Nanobody mutants against a Sphingomonas cytoskeletal protein

A methionine on a loop of the target lies against the nanobody's framework and CDR2, while CDR3 pairs with neighbouring strands. The target is a polymer-forming cytoskeletal protein from Sphingomonas, possibly just one domain of it. All structures and outcomes here are inferred from computational prediction, and none is measured.

Target: MQVVRGNVEGPITLEADTVLRGNVMGDVTVRPGCRLELRGNVMGDVVLEGNATARIKGNLMGDVVQAR

Starting nanobody: QVQLQESGGGLVAAGGSLRLSCAASGNIFRSLSFGWYRQAPGKERELVASIFTDGAAAYADSVKGRFTISRDNAKNTVYLAMASLKPEDTAVYYCAAVLFDGDIEVGGGLPRKYYWGQGTQVTVSS

The predicted pose of the binder on its target:
Amino acid sequence: MQVVRGNVEGPITLEADTVLRGNVMGDVTVRPGCRLELRGNVMGDVVLEGNATARIKGNLMGDVVQAR
Amino acid sequence: QVQLQESGGGLVAAGGSLRLSCAASGNIFRSLSFGWYRQAPGKERELVASIFTDGAAAYADSVKGRFTISRDNAKNTVYLAMASLKPEDTAVYYCAAVLFDGDIEVGGGLPRKYYWGQGTQVTVSS
């Protein structure tokens, strides 16, 4: 379990289960087998790869998009 | 069902200030998150500021420290205060809103419903 705080100035790829409490100024990609708990702000899309999942509790301006 | 109308654009000298307004119709204003987008000629539309249902705000790097987004739930209006304007800020500015359904677990795609305004022109002269 990782916790991301503060500002992320562009897209980020999550390679572990993550609680996101900060701001991401781009897309958030979630690798297969990982789970995102979004509590902060995302200005882009949440992109789920494979069997990745997300719990959206925070603020998302974009879509949740299923990738491969 | 929701209509957005921007106002407050115009011509301003570099270093100047403008305040844009986005008036929203309907009775679901408090359930909407809002973004200000801009599109310059020949460029893609970009999100420059967002404000969410709880009043939290986020900004693109290109406008941090110069732009402030706010919302007035009593007036169903979102504002973008723009200061220290640069010629590079010249664009049509659009207000957009997204209805968010609250806490949700997803394992696939979730297309969002967006509402858009018509846009207001901001021109910053050097």

Numbering runs sequentially along each chain, without an antibody scheme. Each mutant is made from, and compared with, the best design so far, the incumbent.

1. Computed D54->E in CDR2 with G102->L in CDR3, against the start: negative for predicted binding. Originally, binder D54 only grazes target N59, and binder G102 grazes target I56. The mutant cannot be placed reliably, so contacts do not explain the loss. Both mutations are dropped.

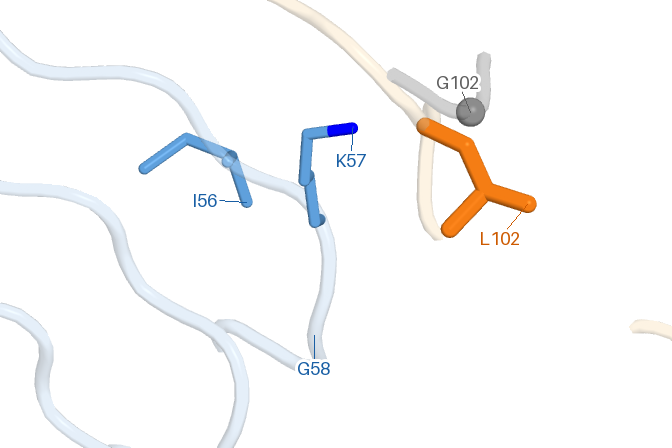
G102->L near target I56, K57 and G58, with the old side chain gray, the new one orange and the target's residues blue. Dashes in these pictures mark polar contacts in a single prediction; only those that persist from model to model count as bonds in the text.

2. A change is made to CDR3: G107->T. The predicted outcome is an improvement. Glycine makes only glancing contact with target L48, A52, T53 and Q66, whereas threonine rests against target T53. Its branched side chain probably adds useful surface and suits a strand-like backbone. Some contacts elsewhere lapse, but this becomes the incumbent.

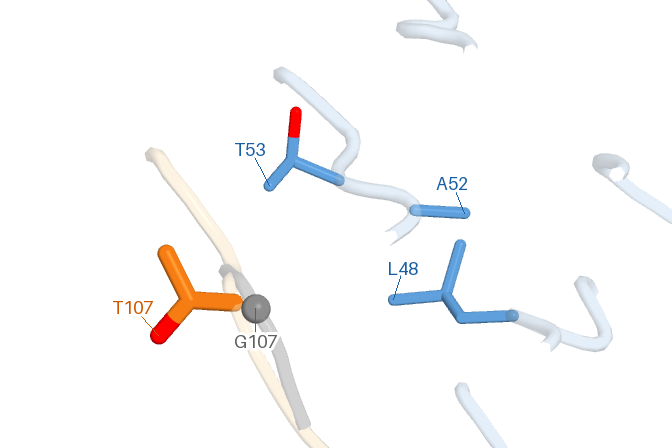
G107->T beside target L48, A52 and T53.

3. Assuming the binder acquires G35->I in CDR1 and L110->E in CDR3, the complex is expected to be far less stable. In the incumbent, G35 skirts target M61, and L110 lies against target V64, their backbones hydrogen-bonded. No dependable pose emerges for the mutant. Isoleucine may crowd the methionine, or glutamate may put charge against the valine; neither is tested alone.

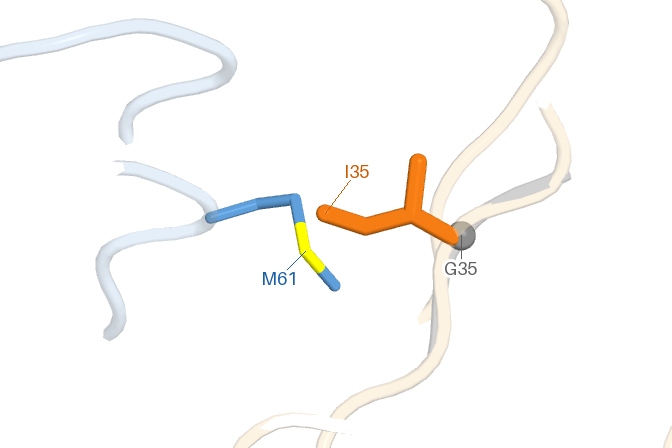
G35->I near target M61, with the mutant laid onto the earlier pose.

4. Entry for V106->L in CDR3. Predicted verdict: impaired binder. Valine hydrogen-bonds through its backbone to target A54 and leans on target V64. With leucine the placement becomes uncertain. Both are hydrophobic, so valine's compact shape and strand preference plausibly matter.

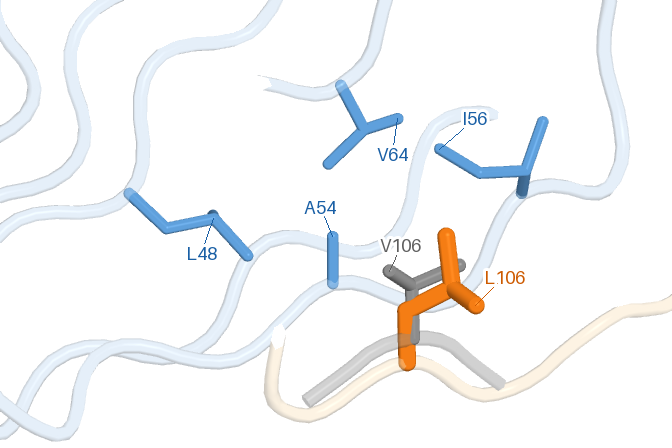
V106->L among target L48, A54, I56 and V64.

5. Consider S50->N in CDR2. Relative to the incumbent, predicted affinity is lowered. Serine contacts target M43, while asparagine meets target N59 instead. Binder Y114 gains hydrogen bonds to the target backbone without rescuing the mutant. A larger side chain may sit poorly here.

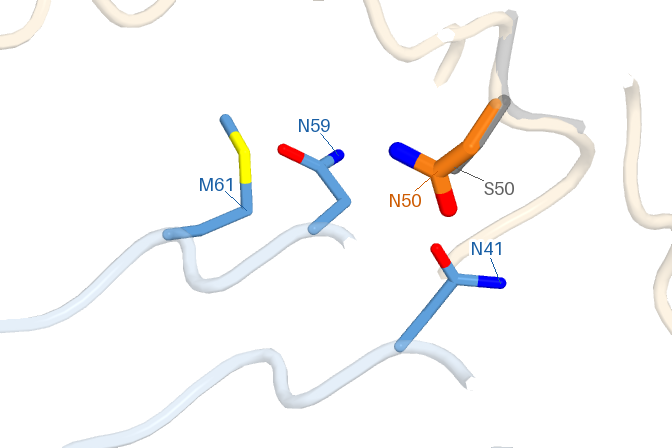
S50->N near target N41, N59 and M61, with the old binder laid onto the new pose.

6. Computed G109->T with L110->F, both in CDR3: positive for predicted binding. Where glycine only brushes target V64 and Q66, threonine hydrogen-bonds to the Q66 backbone. Phenylalanine keeps leucine's backbone bond and contact with target V64. The new bond is an attractive explanation, though the mutations are not separated. Both carry forward.

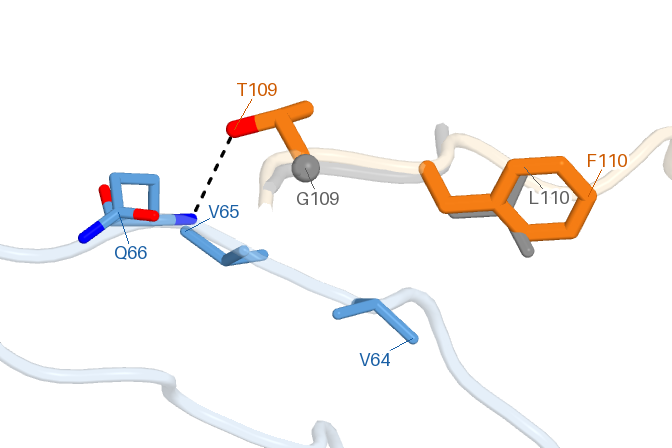
G109->T and L110->F along target V64, V65 and Q66.

7. A change is made to CDR1: S33->Y. The modelled outcome is a steep decline. Tyrosine keeps serine's hydrogen bond to target N59, adds one to the target G58 backbone, and presses against target N59 and L60. Binder V106 loses its side-chain contact with target A54. The added contacts do not explain the result, though the ring may be too bulky.

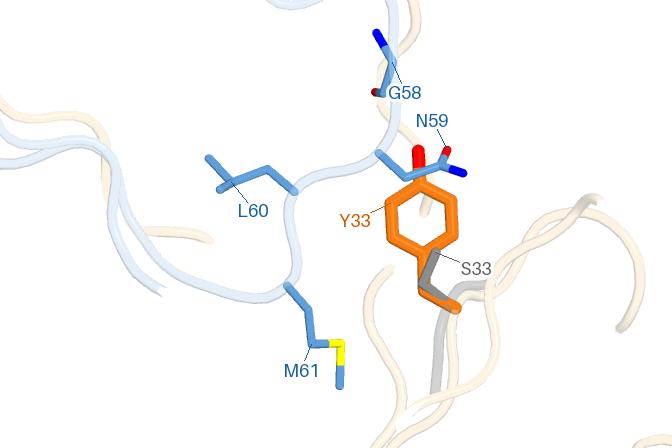
S33->Y beside the target loop from G58 to M61.

8. Assuming the binder acquires F52->N and A58->Y in CDR2, the complex is predicted to be much less stable. Binder F52 covers target N41, V42, M43 and N59, and binder A58 touches target M25 and M43. The mutant has no trustworthy pose. Losing the broad phenyl ring could be responsible, as could crowding by the tyrosine.

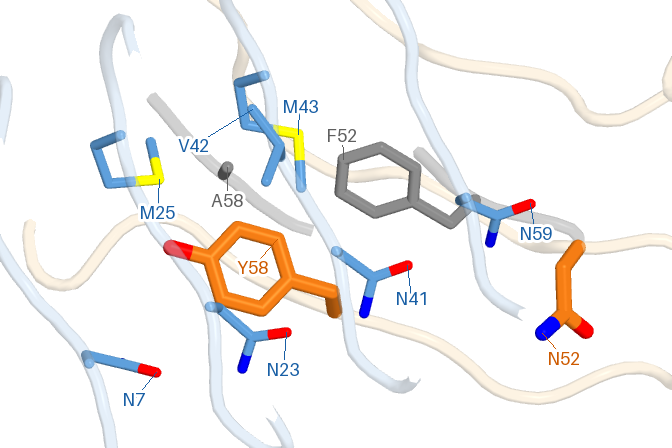
F52->N and A58->Y near target M25, N41, V42, M43 and N59.

9. Entry for I104->Y with E105->Y in CDR3. Predicted verdict: roughly equivalent binder. Binder Y104 preserves the backbone bond and contact with target I56. Binder Y105 still lies along target R55, trading glutamate's salt bridge with target R35 for a hydrogen bond to R55. The salt bridge seems replaceable in this pairing, and the incumbent stays.

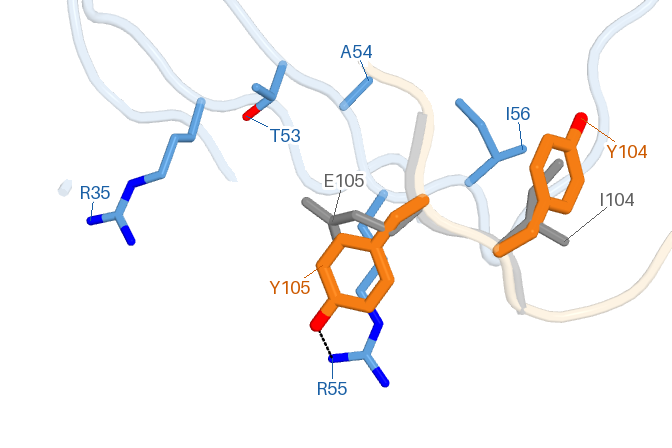
I104->Y and E105->Y near target R35, R55 and I56.

10. Consider S50->Y in CDR2 with F110->L in CDR3. Predicted affinity is sharply lowered. Tyrosine meets target M43 and M61, as serine does, and leucine keeps the hold on target V64. Binder F52 loses contact with target V42, and binder V106 with target A54. The ring may crowd the methionines, but this pair cannot establish that.

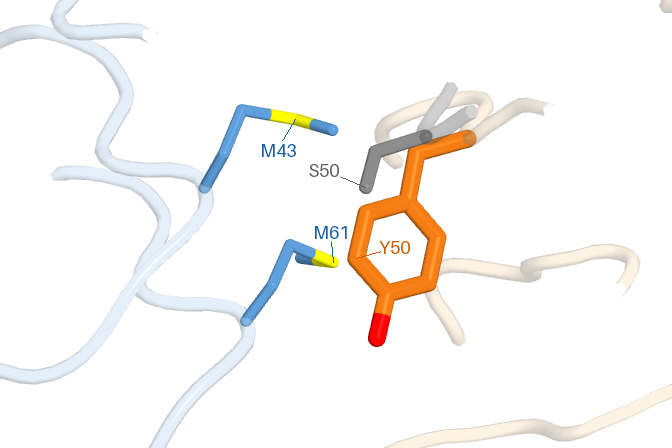
S50->Y against target M43 and M61.

11. Computed F110->L with P111->R in CDR3: essentially flat for predicted binding. Leucine again retains the contacts with target V64. Arginine, like proline, only grazes target D63, and it forms no salt bridge. The tolerance of leucine here points toward Y50 as the trouble in mutant 10. The incumbent stands.

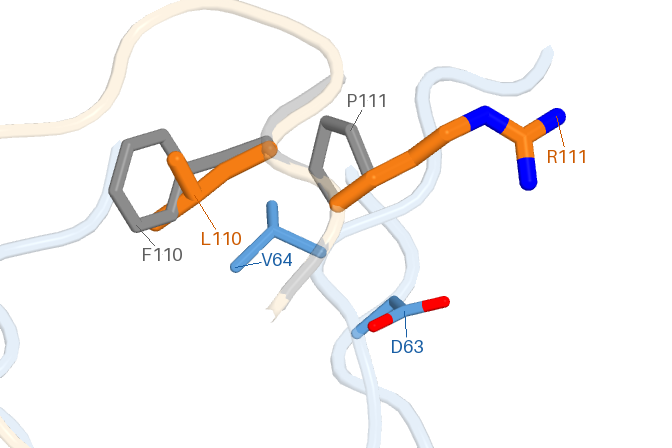
F110->L and P111->R beside target D63 and V64.

12. A change is made to CDR3: Y114->R. The predicted outcome is an improvement. Tyrosine touches target G62 and hydrogen-bonds to its backbone. Arginine does both, bonds to the target M61 backbone too, and forms a salt bridge with target D63. A long cationic side chain seems well suited to this loop's carbonyls and acid. This is the new incumbent.

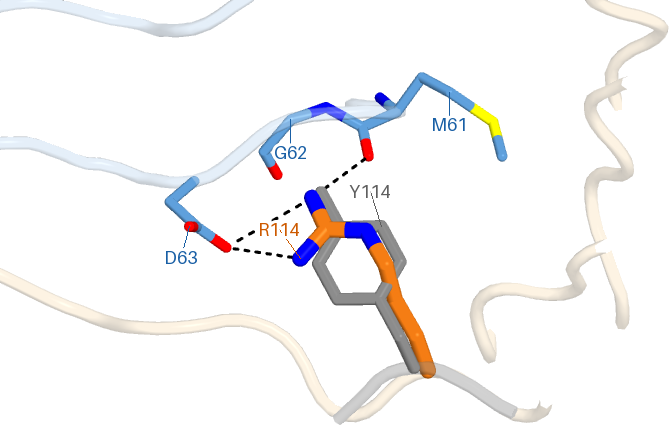
Y114->R beside target M61, G62 and D63.

13. Assuming the binder acquires S33->N in CDR1 and F110->L in CDR3, the complex is expected to be more stable. Asparagine keeps the hydrogen bond to target N59 and also nestles against it, while leucine's contacts with target V64 match phenylalanine's. Binder R112 gains a bond to the target G62 backbone. A modest polar extension may fit where tyrosine does not, although N33 is never tested alone. Both mutations are kept.

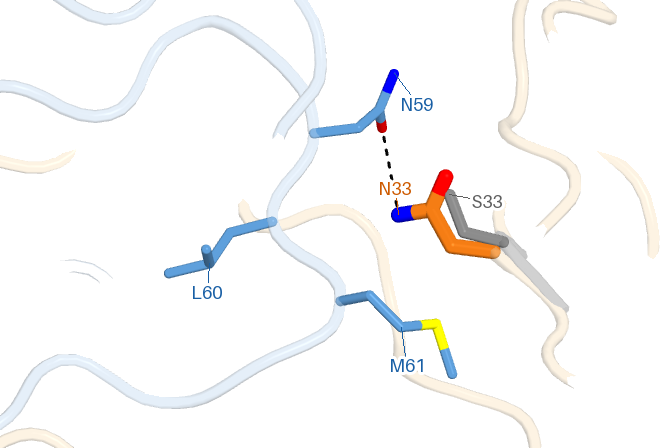
S33->N beside target N59, L60 and M61.

14. Entry for A58->L in CDR2 with R112->Q in CDR3. Predicted verdict: comparable binder. Leucine extends alanine's contact with target M25 and M43 to target N23 and N41. Glutamine no longer rests on target D63, but preserves arginine's hydrogen bonds to target L60, G62 and D63. Hydrogen bonding may matter more than charge at this position. Neither mutation is adopted.

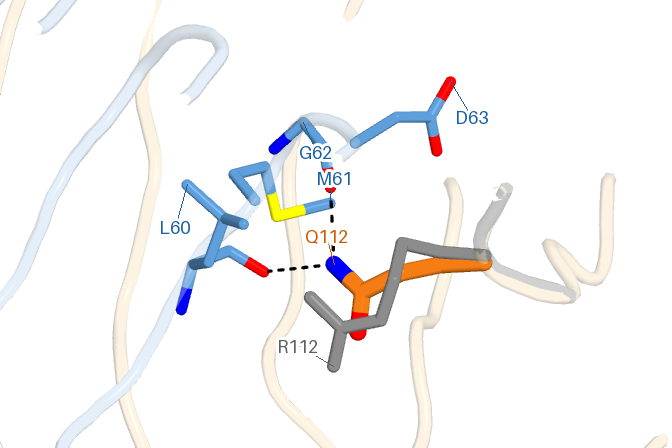
R112->Q along target L60, M61, G62 and D63.

15. Consider G108->V with R112->A in CDR3. Predicted affinity is lowered. Valine, like glycine, only skims target V64 and Q66. Alanine retains the backbone bond to target D63 but cannot bond to target L60 and G62, and binder I104 loses its pairing with target I56. The missing polar side chain is a plausible cause, though valine could also distort the loop.

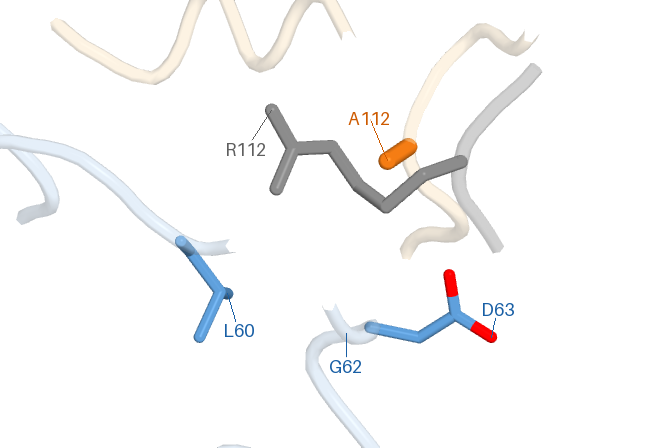
R112->A near target L60, G62 and D63.

16. Computed F52->Y in CDR2 with R114->V in CDR3: strongly negative for predicted binding. Tyrosine leaves phenylalanine's place on target N41, V42 and N59, touching target G58 and bonding to the target R39 backbone. Valine touches target M61 but forfeits the bond to its backbone and the salt bridge with target D63. The pose shifts, taking framework L47 off target M43 and M61. Either mutation could drive this.

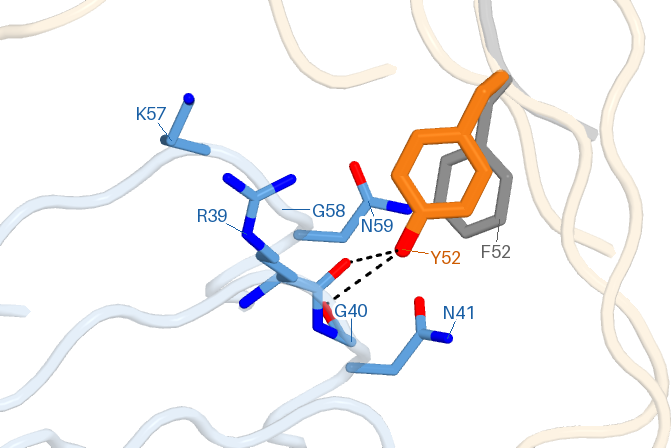
F52->Y near target R39, N41, G58 and N59, with the old binder laid onto the new pose.

17. A change is made to CDR2: A58->L alone. The predicted outcome is little or no change. Leucine keeps alanine's contacts with target M25 and M43 and reaches target N23, while binder F52 swaps target V42 for M61. The extra surface brings no evident benefit, suggesting that the glutamine in mutant 14 is also near neutral. The incumbent remains.

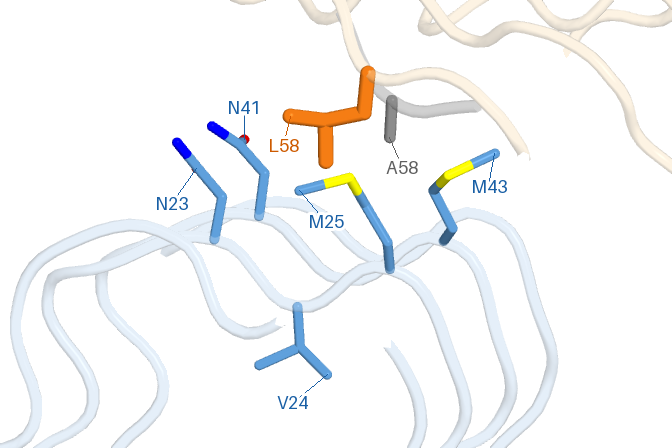
A58->L near target N23, M25, N41 and M43.

The best design is mutant 13, which carries S33->N, G107->T, G109->T and Y114->R, with L110 restored. Its modelled interface is confident, and its predicted binding is far better than the start's.

Final nanobody: QVQLQESGGGLVAAGGSLRLSCAASGNIFRSLNFGWYRQAPGKERELVASIFTDGAAAYADSVKGRFTISRDNAKNTVYLAMASLKPEDTAVYYCAAVLFDGDIEVTGTLPRKRYWGQGTQVTVSS

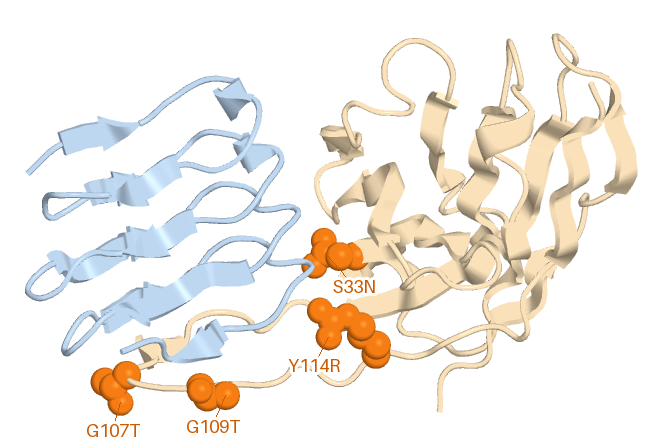
The final complex, with the target pale blue, the binder pale orange and side chains that differ from the start as orange spheres.

The predictions favor a CDR3 that pairs through its backbone with target A54, I56 and V64, using binder V106, I104 and L110. Valine is preferred to leucine at binder 106, while 110 accepts leucine or phenylalanine. Threonines at binder 107 and 109 meet target T53 and Q66. The target loop from L60 to D63 favors long hydrogen-bond donors: arginine or glutamine at binder 112, and arginine at 114 to pair with the acid.

On the other side, target M43 and M61 lie against nonpolar binder residues, including L47, Y37 and V98. Binder F52 covers target N41, V42 and N59, and a small polar residue at binder 33 bonds to target N59.

The predictions argue against tyrosine at binder 33 and against enlarging S50. Less certainly, since these come only in pairs, they discourage replacing G35 or F52, putting an acid at 110, or shortening 112 or 114 to a nonpolar side chain.